Side-chain changes in a minibinder for an Araneus ventricosus RNA-directed DNA polymerase

The site on this RNA-directed DNA polymerase from Araneus ventricosus poses a mixed chemical problem. Nonpolar side chains on its helices lie among lysines and arginines, so a binder has to cover greasy surface while accommodating the charges around it. The starting design, a 65-residue minibinder, does this mainly with its second and third helices.

Target sequence, possibly one domain of the protein: MKEEILQNLHSAHQGITSCINKASTNVYWPNFCEDIKSFVNSCSVCQQHQRANVKETLLPYRVPSLPWEEVSIDFMYPQKTDYLLCTDYHSKCIEIKKLTLKTAEPMISAVKQIFRTHGIPRRLHSDNGPPFDSKQFFNFTKTYDIEHVTSSPKYPKSNGMVERAIGTMKAILNKVIKGGRDPNLAVLEYNTTPKLNLFSPAEMLMGRVLRTILPTTSSL

Starting design: NIILEIFRELVNKLREMKEKGAPEDEIIRQAYITAHRAFYVAQRIPEEDEEELIELDDIFLSLID

Predicted starting complex, target first:
């Protein structure tokens, strides 16, 4: 029980402070902070990359420490069908919603459906084109008390690295769907794929293992 | 560049799997793992290392095609 919890807390090879923060909302037993310290300090992967961990903690900006605090929305067009894509910056978990139109009202309706499930984020990233520049979308974000952040010419580099990573993820999904995968299953497979022997995006966002189907292969 | 070390290893593993003709489901799974790491690095990369990240990401994207 404790060992499984400790393995789950340290699944992304996070440092001691990050593991304690992750545990403080959901997990508690006497001396659990000391057990977390001992587990992280004994991790051979973390020991091997000690220098990298120190450098990463000194970076000039911080990622959200909690799931669903900061998300992005974008569009993708697999198989000539419009989808809204929403990505959580902490877990990297994604959501898709099929759109009939890429106009403000259908897009806002899809975003509301996602947020009803996961909660309202503090910050939402998008590009600055239609329909994200519409009055309807501005009113929506103000009503929901969301800080809307768009791509800006003033800060293209800081936005560009994360936007590039999201673009690469979209390219993978587009290729998988073009190859005949159901878009909903492709997203489920992405969200349930563990990060380098660690928790999957879905586990980090939802705190549980999602049931999925086995892939059809000749090896099984 | 230490922050990119794991990402480079994952991209190299994906390349090797494609060269050896690994099953497509295994390649897709590895591509997902590599994409998770790419996102992680993109959020944390210092400015002086951004060009090396772009080079690795371009290699990664070329392997998806």
């Amino acid at each position: 029980m404790k060992e499984e919890i400790l393995q789950n807390l340290h699944s992304a090879h996070q440092g001691i402070t990050s593991c304690i923060n992750k545990a403080s909302t959901n997990v508690y037993w006497p001396n659990f902070c000391e057990d977390i310290k001992s587990f992280v300090n004994s991790c051979s992967v973390c020991q091997q990359h000690q220098r990298a961990n120190v450098k990463e903690t000194l970076l000039p900006y911080r990622v959200p420490s909690l799931p669903w605090e900061e998300v992005s929305i974008d569009f993708m067009y697999p198989q000539k069908t419009d989808y809204l894509l929403c990505t959580d910056y902490h877990s990297k978990c994604i959501e898709i919603k099929k759109l009939t139109l890429k106009t403000a009202e259908p897009m806002i309706s899809a975003v509301k459906q996602i947020f009803r499930t996961h909660g309202i984020p503090r910050r939402l990233h998008s590009d600055n084109g239609p329909p994200f520049d519409s009055k309807q979308f501005f009113n929506f974000t103000k009503t929901y008390d969301i800080e809307h952040v768009t791509s800006s010419p003033k800060y293209p580099k800081s936005n560009g690295m994360v936007e590039r990573a999201i673009g690469t993820m979209k390219a993978i999904l587009n290729k998988v769907i073009k190859g005949g995968r159901d878009p909903n299953l492709a997203v489920l497979e992405y969200n349930t794929t563990p990060k380098l022997n660690l928790f999957s995006p879905a586990e980090m966002l939802m705190g549980r293992v999602l049931r999925t189907i086995l892939p059809t292969t000749s090896s099984l | 560049n230490i922050i990119l070390e794991i990402f480079r290893e994952l991209v190299n593993k994906l390349r090797e799997m494609k060269e050896k003709g690994a099953p497509e489901d295994e390649i897709i799974r590895q591509a997902y793992i590599t994409a998770h790491r790419a996102f992680y690095v993109a959020q944390r990369i210092p400015e002086e290392d951004e060009e090396e990240l772009i080079e690795l990401d371009d290699i990664f994207l070329s392997l998806i095609d």

All structures and binding outcomes described here are computed, and none has been confirmed by measurement. Each trial alters the current lead, the best design up to that point, and is compared with it.

In trial 1, with I64D in place, the target is predicted to be engaged far worse than by the starting design. Binder I64, at the end of the third helix, rests against target I172 and K175 and hydrogen-bonds to K175 through its backbone. The aspartate variant cannot be placed on the target with confidence, so its contacts are unknown. Loss of nonpolar cover for I172 is a plausible cause, and the change is dropped.

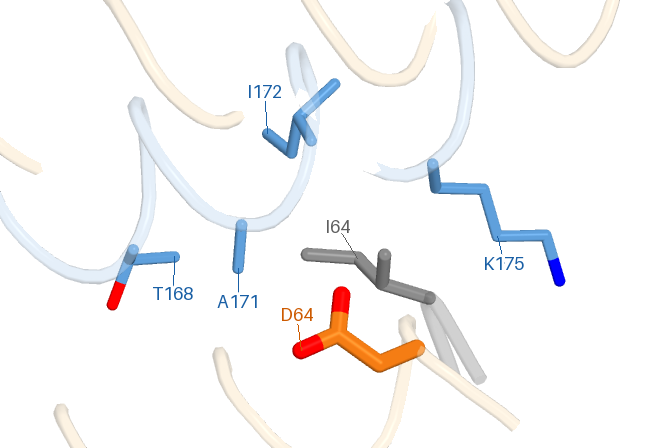
I64D near target T168, A171, I172 and K175, with the variant laid onto the earlier pose, the old side chain in gray, the new one in orange and target residues in blue. The close-ups each come from a single predicted structure, whose polar contacts are dashed; the description keeps to bonds found in a majority of the models.

In trial 2, with A42I, the modelled binder appears to bind much less tightly. Binder A42, in the second helix, sits against target M161 and V162. Isoleucine keeps these contacts, reaches A165 and gains a backbone hydrogen bond to target R62, but binder H36 loses its hydrogen bond to target Y190 and binder E50 leaves M161. The branched side chain may be too large to let the helix seat properly. Alanine stays.

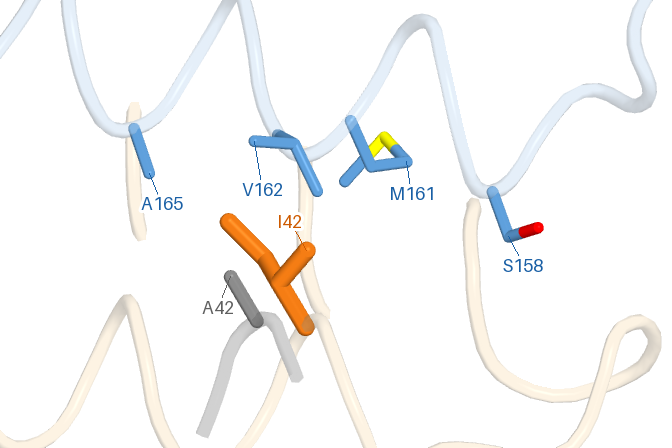
A42I beside target S158, M161, V162 and A165.

In trial 3, if Q43E is made, the binder is expected to bind about equally well. Binder Q43, in the second helix, lies on target V63 and hydrogen-bonds to K92 and the backbone of Y89. Glutamate keeps the V63 contact and forms a salt bridge with K92, but gives up the backbone bond. The gain and loss may roughly cancel, and the current lead is unchanged.

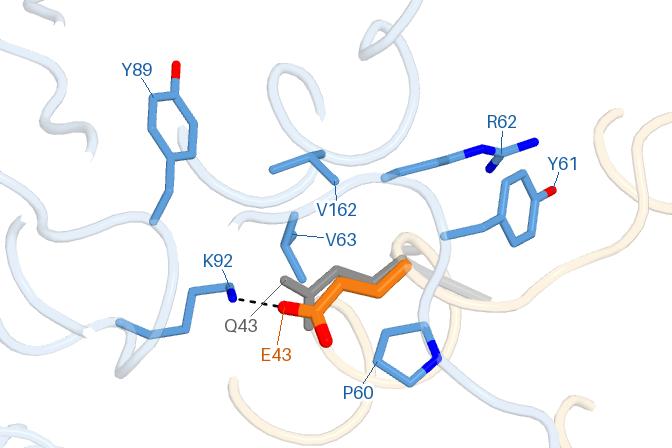
Q43E among target R62, V63, Y89, K92 and V162.

In trial 4, the predicted interaction between the target and the I6E+A31M variant benefits. Binder I6, in the first helix, lies against target L196, which glutamate only grazes. In the second helix, binder A31 touches target I172, and methionine extends this contact to K175, while binder D57 loses its hydrogen bond to target T168. The flexible methionine may cover more nonpolar surface, but neither change is tested alone, so neither can take the credit. The pair is carried forward as the current lead.

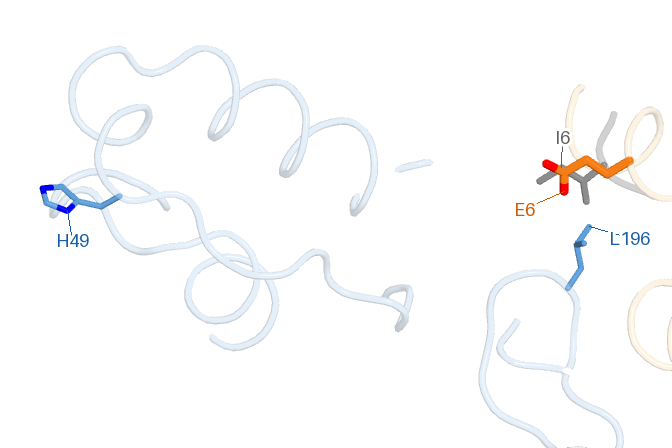
I6E beside target H49 and L196.

In trial 5, with I45Y in place, the target is predicted to be engaged about as well as by the current lead. Binder I45, in the loop after the second helix, only brushes target M161. Tyrosine settles against M161, but binder E50 loses contact with that residue and binder I54 with target R164. The ring seems to exchange one contact for others and is not kept.

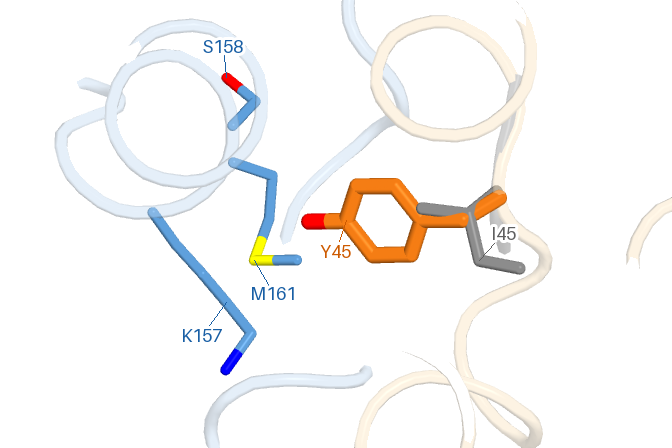
I45Y near target K157, S158 and M161, with the old binder laid onto the new pose.

In trial 6, with Q43Y, the modelled binder appears to bind less tightly. Tyrosine spreads over target R62, V63, Y89, K92 and V162 and retains the hydrogen bond to the Y89 backbone, but not the one to K92. Binder F39 also loses contact with target T87 and Y89. A ring here probably sacrifices a useful polar pairing and disturbs its neighbour, so glutamine stays.

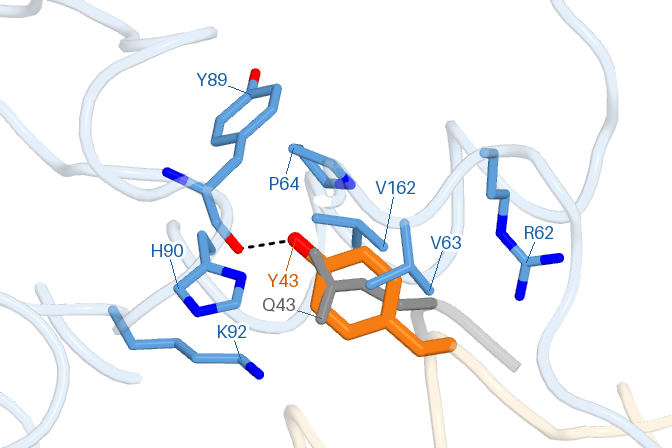
Q43Y among target R62, V63, Y89, K92 and V162.

In trial 7, if Y32F is made, the binder is expected to bind about equally well. Binder Y32, in the second helix, fits against target I172, E189, Y190 and T193 and hydrogen-bonds to the A186 backbone. Phenylalanine loses that bond, keeps the other contacts and adds L173. The ring therefore seems to matter more than the hydroxyl. The current lead retains tyrosine.

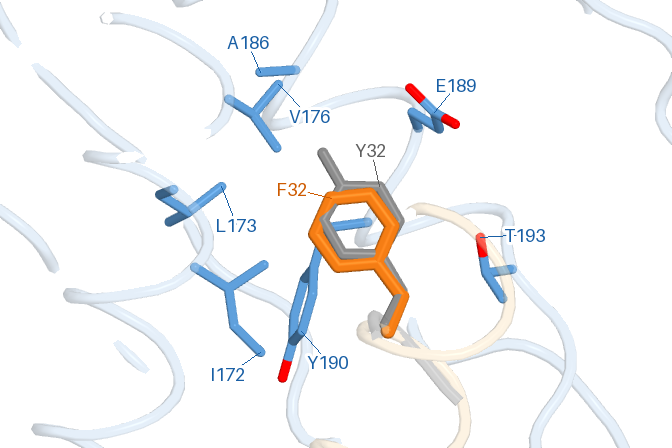
Y32F among target I172, L173, A186, E189, Y190 and T193.

In trial 8, the predicted interaction between the target and the R29K variant is essentially unaffected. Binder R29, in the second helix, leans on target T193, whereas lysine keeps the charge but makes only a glancing contact. That contact apparently contributes little, and the change is not adopted.

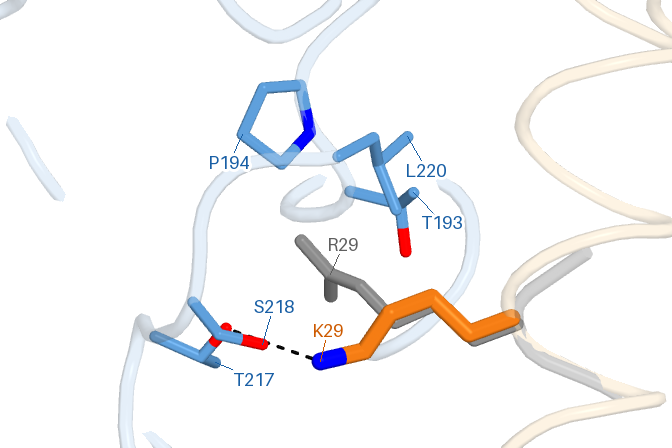
R29K near target T193, P194 and T217.

In trial 9, with A38L in place, the target is predicted to be engaged better than by the current lead. Binder A38, in the second helix, scarcely reaches target A165. Leucine sits against both A165 and T168, and the hydrogen bond from binder D57 to T168 returns. The larger nonpolar side chain probably fills space left open beside these small target residues. A38L joins I6E+A31M in the current lead.

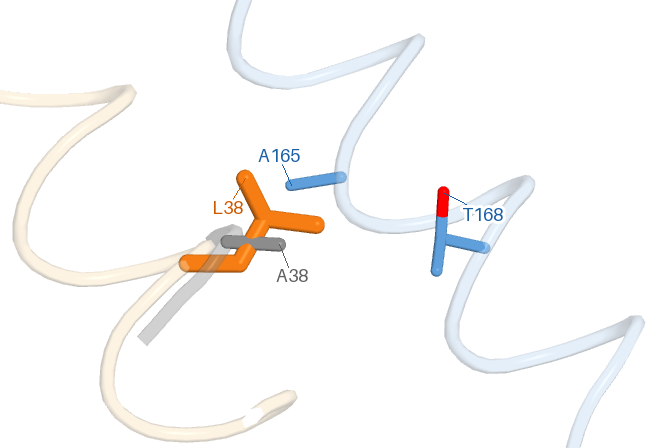
A38L beside target A165 and T168.

In trial 10, with Y32V+Q43W, the modelled binder appears to bind less tightly. Valine keeps target Y190 and T193 but loses I172, E189 and the bond to A186. Tryptophan lies across target R62, V63, P64, Y89 and V162 without either of glutamine's hydrogen bonds, and binder F39 leaves V162. Either change could be responsible, although the result agrees with the cost of a ring at position 43 in trial 6. Both are dropped.

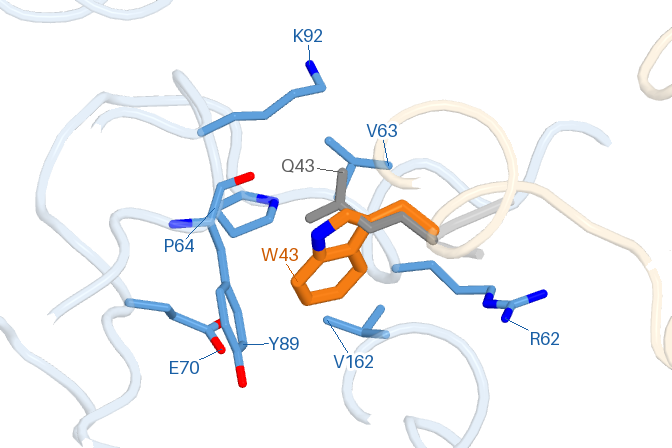
Q43W among target R62, V63, P64, Y89, K92 and V162.

In trial 11, if L10A is made, the binder is expected to bind about equally well. Binder L10, in the first helix, touches target L196, while alanine makes no consistent contact with the target. The backbone hydrogen bond from binder I45 to target R62 also disappears. Neither interaction seems essential, and the current lead stands.

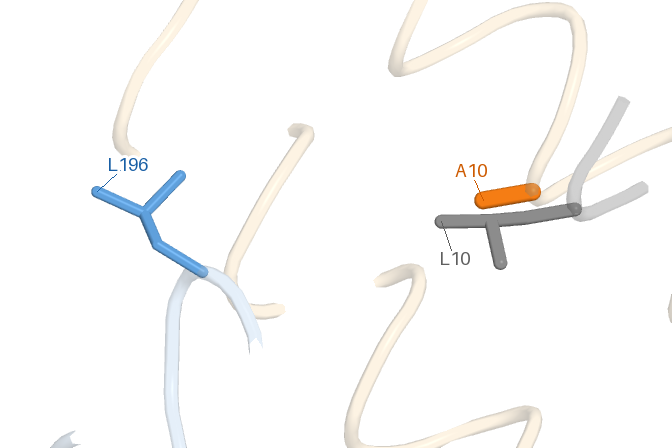
L10A beside target L196.

In trial 12, the predicted interaction between the target and the Y40I+R44N variant is about the same as for the current lead. In the second helix, binder Y40 only skims target N21 and K92, and isoleucine is similarly loose against K92, K195 and L198. Binder R44 rests on target V63 near the like charge of K92, whereas asparagine just reaches target Y61. Relief of repulsion may offset the lost packing. The pair is not kept.

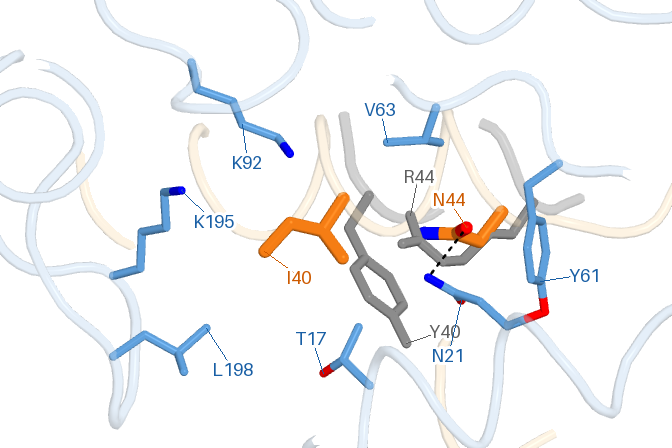
Y40I+R44N near target N21, Y61, V63, K92, K195 and L198.

In trial 13, with R44N alone in place, the target is predicted to be engaged about as well as by the current lead. Asparagine lightly touches target P60, Y61 and V63, and as in trial 12, binder I45 loses its backbone bond to target R62. The agreement suggests that Y40I has little effect either, with no large gain hiding a large loss. Arginine stays.

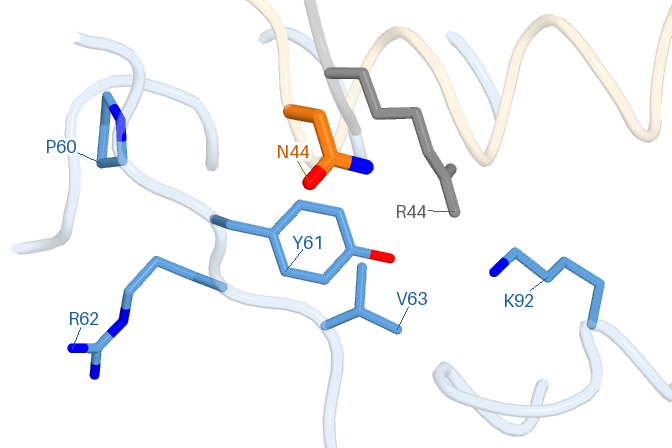
R44N near target P60, Y61, R62, V63 and K92.

In trial 14, with I64E, the modelled binder appears to bind less tightly. Isoleucine's contact with target I172 gives way to marginal contacts with I172 and K175, and no salt bridge forms. New contacts from binder Y32 to target L173 and V176 do not make up for this. Together with I64D, the result suggests that nonpolar contact is worth more here than an acid near the lysine, and isoleucine stays.

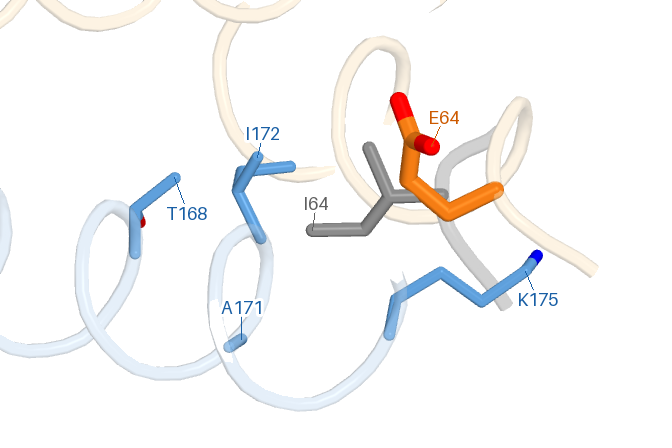
I64E near target T168, A171, I172 and K175.

In trial 15, if A42R is made, the binder is expected to bind far worse. Arginine hydrogen-bonds to the backbone of target M161 and reaches R164 and A165, but loses V162 and brings its charge close to that of R164. Binder F39 shifts away from target T87, Y89 and V162. Repulsion may contribute, but uncharged isoleucine also fares badly here, making size the likelier shared cause. The change is dropped.

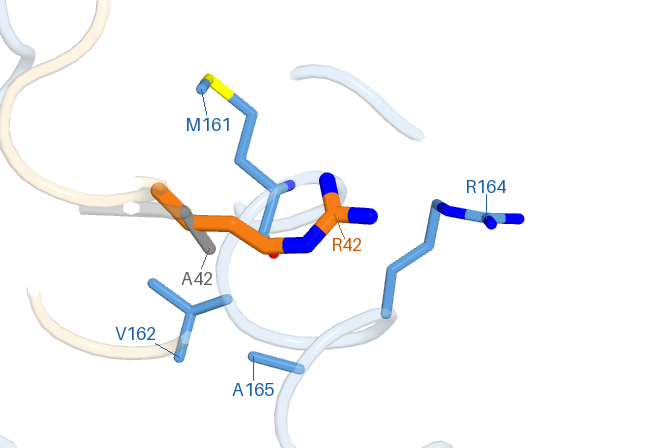
A42R beside target M161, V162, R164 and A165.

The best design overall is the lead from trial 9, carrying I6E+A31M+A38L. It is predicted to bind far better than the starting design, and its interface is modelled with confidence.

Final design: NIILEEFRELVNKLREMKEKGAPEDEIIRQMYITAHRLFYVAQRIPEEDEEELIELDDIFLSLID

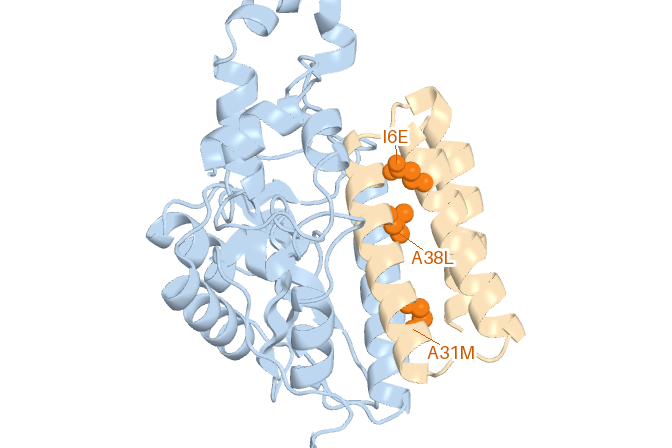
The final complex, with the target in pale blue, the binder in pale orange and the side chains that differ from the start as orange spheres.

The predictions favor a binder that covers the target's helical surface from M161 to I172 with nonpolar side chains sized to the available space. On the binder, this means leucine at 38 against target A165 and T168, a small alanine at 42 against M161 and V162, and isoleucine at 64 against I172. Methionine at 31 is supported only together with glutamate at 6. Position 43 suits glutamine or glutamate paired with target K92, and either tyrosine or phenylalanine serves at 32. Binder H36 and F39 are well embedded in the modelled interface, and binder D25, D57 and D58 form salt bridges with target R181 and R164, but none of these is varied. Positions 10, 29, 40, 44 and 45 tolerate the substitutions tried. The predictions argue against bulk at 42, large rings at 43 and acids at 64, even where a new side chain appears to add contacts.